The starting design is an antibody Fv that the model cannot place with confidence on its target, a putative adenylate kinase from Methanosarcina mazei.

Target: MLIGLTGTPGTGKTSVSKLLEKRRGWKVVYLNDLIKEEHLYSEVDEERDSVIADMELIRERLSGILEEEKGQHAEKAKVNGEEKENITIIESHLAHYITDIVIVLRAYPPELKKRLEKRGYSEEKINENAEAESIDLILAEAFEWCKKVFEVNTTGRTAEETLGDVEKIIDYILAGKENELQEYIPGSLDWIDSVP

Starting design: VH: EVQLVQSGAEVKKPGASVKVSCKASGYTFTDYSIHWVRQAPGQGLEWIGWINAGNGNTKYSQKFKGRATLTADTSTSTAYLELSSLRSEDTAVYYCARGSYYPRLDYWGQGTLVTVSS VL: DIVMTQSPDSLAVSLGERATINCKSSQSVLYSSHNKNYLAWYQQKPGQPPKLLIYWASTRESGVPDRFSGSGSGTDFTLTISSLQAEDVAVYYCQQYYSTPTFGQGTKVEIK

All structures and outcomes here are computed: a structure predictor's interface score, rather than an experiment, decides each comparison. Numbering runs sequentially along each chain, not by an antibody scheme.

## Trial 1

We begin with heavy-chain P103R and R104P in CDR-H3 and light-chain P101R in CDR-L3. The old residues have no reliable contacts to describe.

The variant ranks far higher and becomes the current lead. Light-chain R101 forms a salt bridge with target E144, while neither heavy-chain position holds a contact. The bridge may anchor the pose, but moving prolines could also reshape the loops, so we cannot divide the credit.

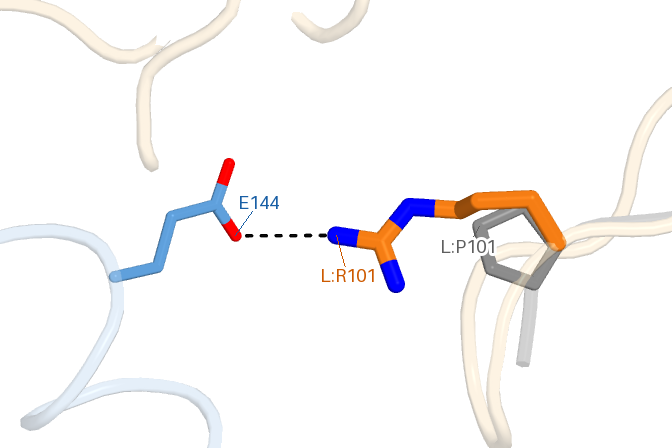
Light-chain P101R beside target E144, with the old binder overlaid on the new pose (old side chain gray, new orange, target blue). The close-ups each come from a single predicted structure, whose polar contacts are dashed; the text goes by what most predictions agree on, which may be fewer bonds.

## Trial 2

Next come heavy-chain G99H and S100G, at CDR-H3 positions that only graze target W145.

The pair underperforms in silico and is dropped. Heavy-chain H99 packs against target W145 and hydrogen-bonds to it through its own backbone, but contacts with target M55 and E128 are lost elsewhere. Those losses may outweigh the gains.

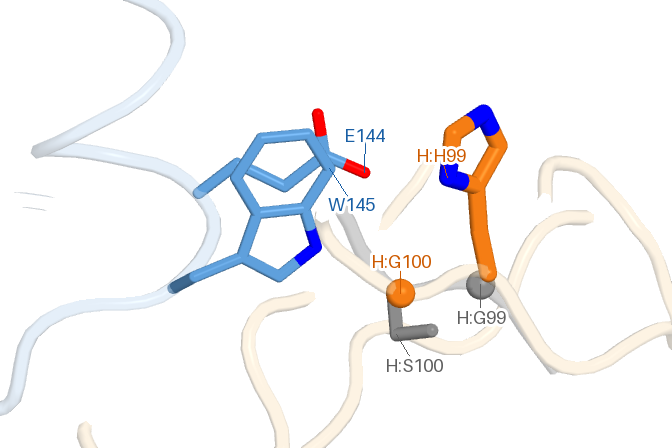
Heavy-chain G99H and S100G with target E144 and W145.

## Trial 3

Now heavy-chain S100G is paired with heavy-chain N57Y in CDR-H2. The old asparagine rests against target F143 and hydrogen-bonds to its backbone.

This is a far poorer predicted binder, and we keep the current lead. The model no longer settles on a pose, so no contacts explain the fall.

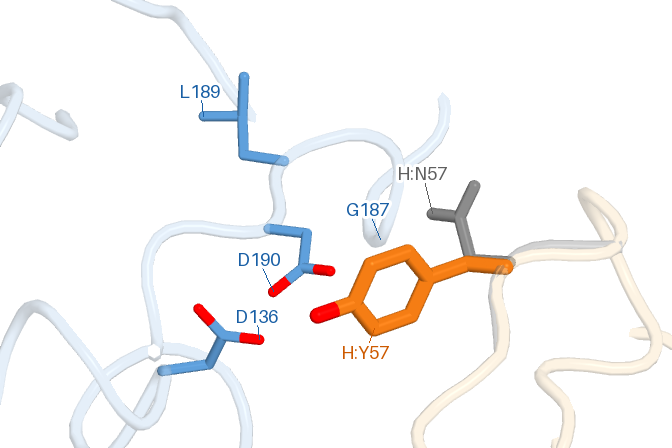
Heavy-chain N57Y with target D136, G187, L189 and D190, the old binder overlaid on the new pose.

## Trial 4

Heavy-chain N57Y and G99H return, alongside heavy-chain Y101R and light-chain N35K. Heavy-chain Y101 lies against target M55, Y97 and W145; light-chain N35, in CDR-L1, touches target D45 and I52.

The result is about level and is not kept. Heavy-chain R101 bridges to target D100 and hydrogen-bonds to the target backbone at H96, T99 and W145. However, light-chain K35 brings positive charge near target R48 and K125, so gains and repulsion may cancel.

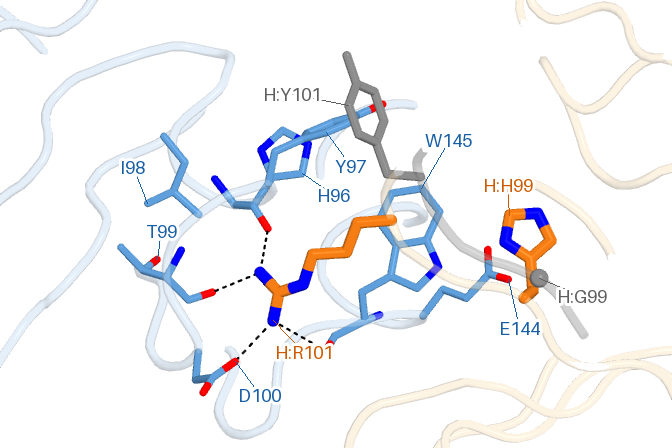
Heavy-chain Y101R and G99H with target H96 through D100, E144 and W145.

## Trial 5

Here heavy-chain G99H and Y101R come with heavy-chain S61N, in the framework, and R103H. Neither of those last two positions has a stable target contact.

The design is slightly superior by the score, and all four mutations carry forward. Heavy-chain H99 leans on target W145. Heavy-chain R101 repeats its salt bridge and backbone bonds while packing against target Y97 and W145. Arginine plausibly suits this site because it can lie along rings while donating hydrogen bonds, though its effect is not isolated.

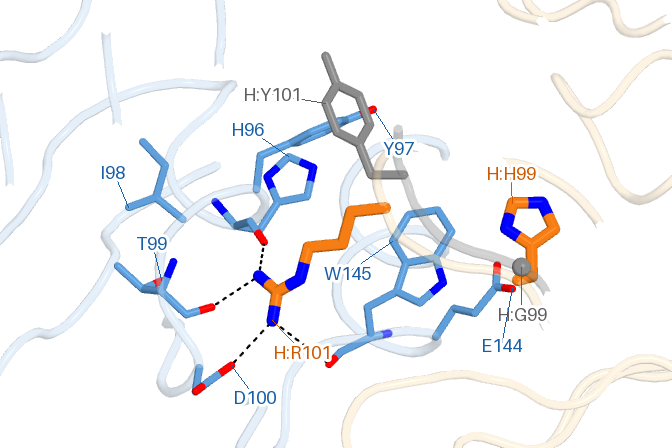
Heavy-chain Y101R and G99H near target Y97, D100 and W145.

## Trial 6

Consider four heavy-chain mutations: H35Y, W50Y, H99F and R101F. Heavy-chain H35 hydrogen-bonds to target E144, W50 covers target F143 and E144, and the other two meet target W145.

Together they are expected to hurt, and none is retained. Phenylalanine at heavy-chain 101 preserves ring packing but cannot supply arginine's polar bonds. Heavy-chain S33 and N52 also lose contacts around target F143 and E144. A disrupted polar network is a plausible cause.

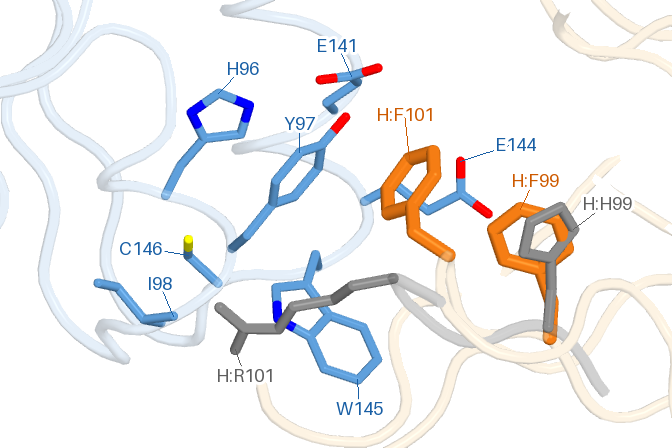
Heavy-chain R101F and H99F with target Y97, E141, E144 and W145.

## Trial 7

This trial combines heavy-chain N61S, S100G and H103T. Of the old residues, only the serine reaches the target, brushing W145.

The ranking hardly moves, so the current lead stays. Heavy-chain H99 gains a hydrogen bond to target W145, but the mutated positions remain marginal to the interface, which may explain the tie.

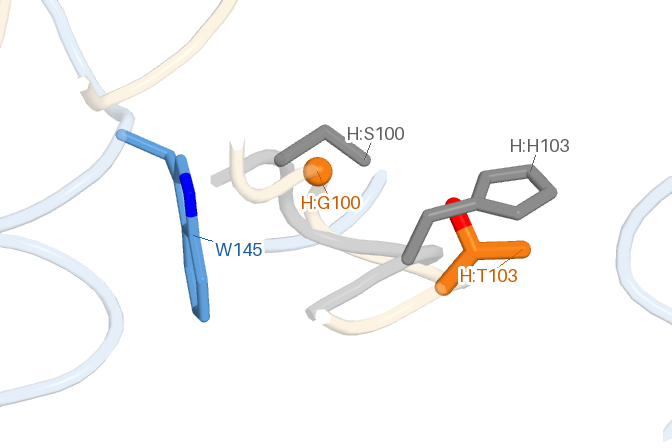
Heavy-chain S100G and H103T with target W145.

## Trial 8

We turn to heavy-chain T30Q, H99R and R101V, plus light-chain N35A. Heavy-chain T30 skims target K147, H99 touches target W145, and R101 holds its polar network. Light-chain N35 meets target I52.

The score is essentially unchanged, and the set is left behind. The valine still packs against target Y97 and W145, while heavy-chain R99 bridges to target E144. That bridge and new light-chain hydrogen bonds to target Y97 may offset the lost network.

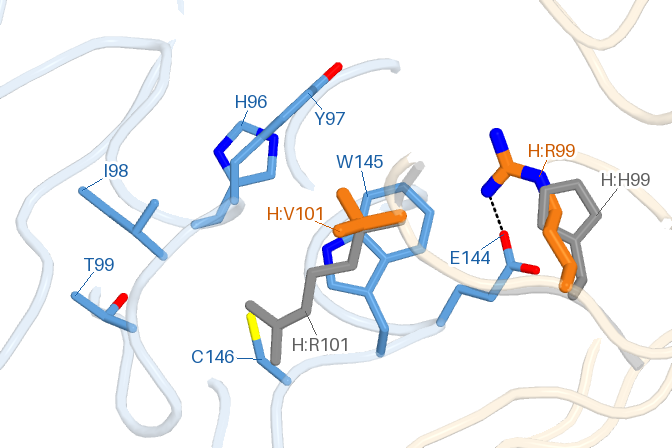
Heavy-chain R101V and H99R with target Y97, E144 and W145.

## Trial 9

Now take heavy-chain G56D, N57Y, K59R and S100G, with light-chain T100L. Heavy-chain N57 engages target F143 and S100 grazes target W145; the others have no lasting contact.

This is a slightly better predicted binder, and it becomes the current lead. Heavy-chain R59 pairs with target D136, Y57 rests on target F143, and the backbone of G100 hydrogen-bonds to target W145. Notice that both mutations from trial 3 are included. Their effect evidently depends on the surrounding sequence, perhaps including the new salt bridge.

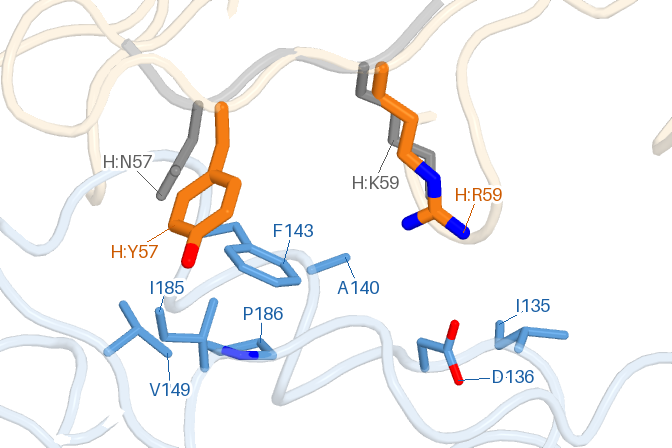
Heavy-chain N57Y and K59R with target D136, A140, F143 and V149.

## Trial 10

Heavy-chain Y57M replaces the ring on target F143. Light-chain Y98F removes a hydroxyl from a CDR-L3 residue lying against target I135 and L137.

The variant performs comparably in silico and is not adopted. Both replacements keep the same partners, suggesting that these sites mainly use nonpolar surface.

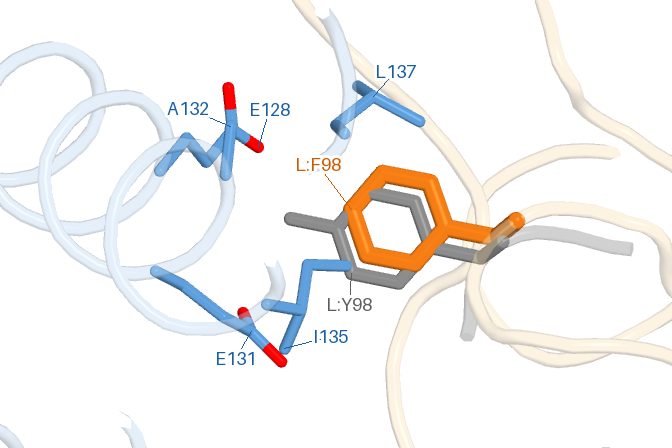
Light-chain Y98F near target I135 and L137.

## Trial 11

Heavy-chain D31Q alters a CDR-H1 residue that bridges to target K147, and light-chain S32H alters one that hydrogen-bonds to target E128.

No clear change is predicted, and the current lead stands. The histidine reaches both target R48 and E128, possibly compensating for the salt bridge that neutral glutamine cannot make.

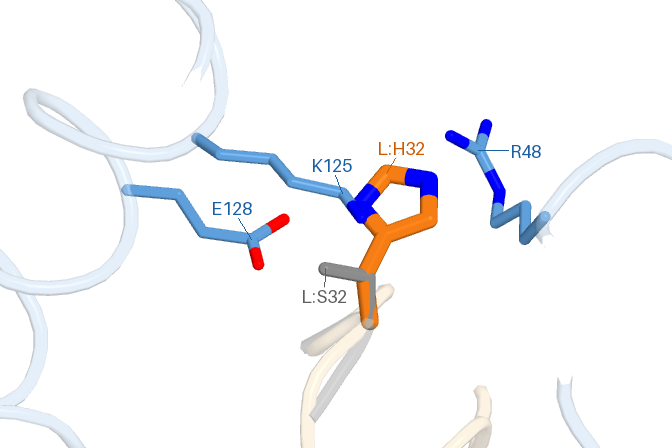
Light-chain S32H with target R48, K125 and E128.

## Trial 12

Next are heavy-chain H103T and light-chain S28R and R60L, all at positions without a persistent target contact.

They rank about even with the current lead and go no further. Light-chain R28 bridges to target E124 and E128 but also approaches target R48, whose like charge may cancel the benefit.

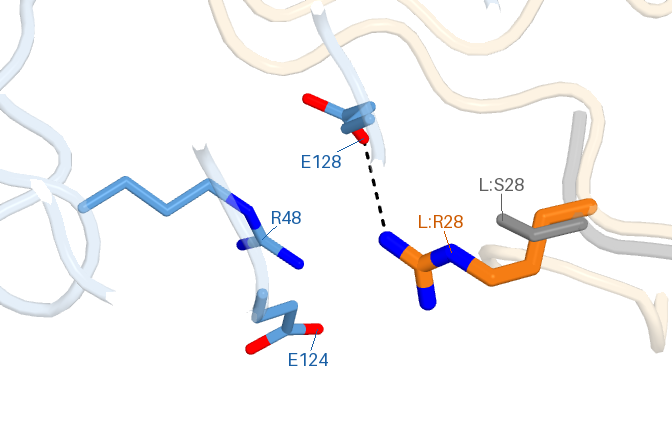
Light-chain S28R with target R48, E124 and E128.

## Trial 13

Heavy-chain I34M in CDR-H1 accompanies heavy-chain Q62E in the framework. Neither old residue consistently touches the target.

By the score this is roughly a draw, and neither is kept. The new side chains also stay off the interface, and contact shifts elsewhere appear to balance.

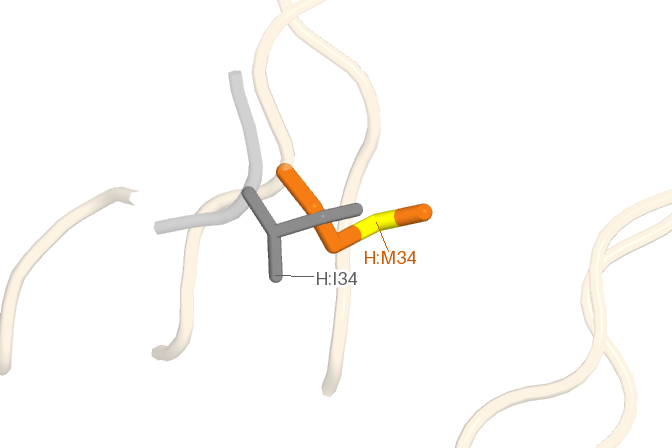
Heavy-chain I34M, with no target residue near enough to draw.

## Trial 14

Heavy-chain I34M and Q62E are now joined by heavy-chain H103T, another position without a regular target partner.

The combination is predicted to make little difference, leaving the current lead in place. None of the three engages the target, although contacts shift elsewhere, including loss of the bridge to target D136.

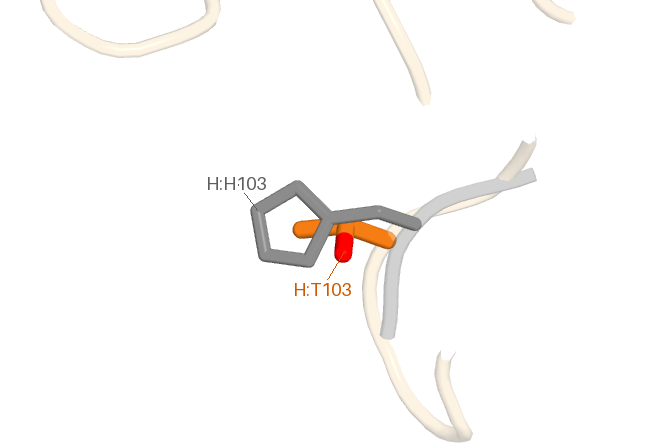
Heavy-chain H103T, with no target residue within drawing range.

## What the predictions favor

The best design overall comes from trial 9. It builds on trials 1 and 5 and ranks far above the start.

Final design: VH: EVQLVQSGAEVKKPGASVKVSCKASGYTFTDYSIHWVRQAPGQGLEWIGWINAGNDYTRYNQKFKGRATLTADTSTSTAYLELSSLRSEDTAVYYCARHGRYHPLDYWGQGTLVTVSS VL: DIVMTQSPDSLAVSLGERATINCKSSQSVLYSSHNKNYLAWYQQKPGQPPKLLIYWASTRESGVPDRFSGSGSGTDFTLTISSLQAEDVAVYYCQQYYSLRTFGQGTKVEIK

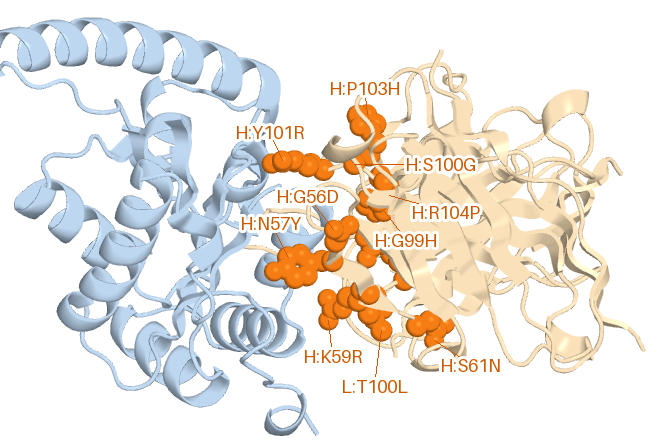
The final complex, with the target pale blue, the binder pale orange and side chains that differ from the start as orange spheres.

The predictions favor a binder centered on target F143, E144 and W145. E144 takes a positive partner, light-chain R101, and hydrogen bonds from heavy-chain S33 and H35. F143 takes nonpolar bulk from heavy-chain W50 and a tyrosine or methionine at heavy-chain 57, while heavy-chain N52 and N55 bond to the nearby backbone.

Heavy-chain 101 packs against target Y97 and W145. Arginine there adds polar bonds, though valine is tolerated in a set that includes heavy-chain R99. Around this core, heavy-chain D31 and R59 offer opposite charges to target K147 and D136, and light-chain aromatics at 31, 38 and 98 cover target L137.

The predictions argue against remodeling the polar core with several aromatic substitutions at once. They show no net gain from sets that add positive charge near target R48 or change only noncontacting positions. They also favor judging mutations in context, since heavy-chain N57Y with S100G loses the pose in one background and belongs to the best design in another.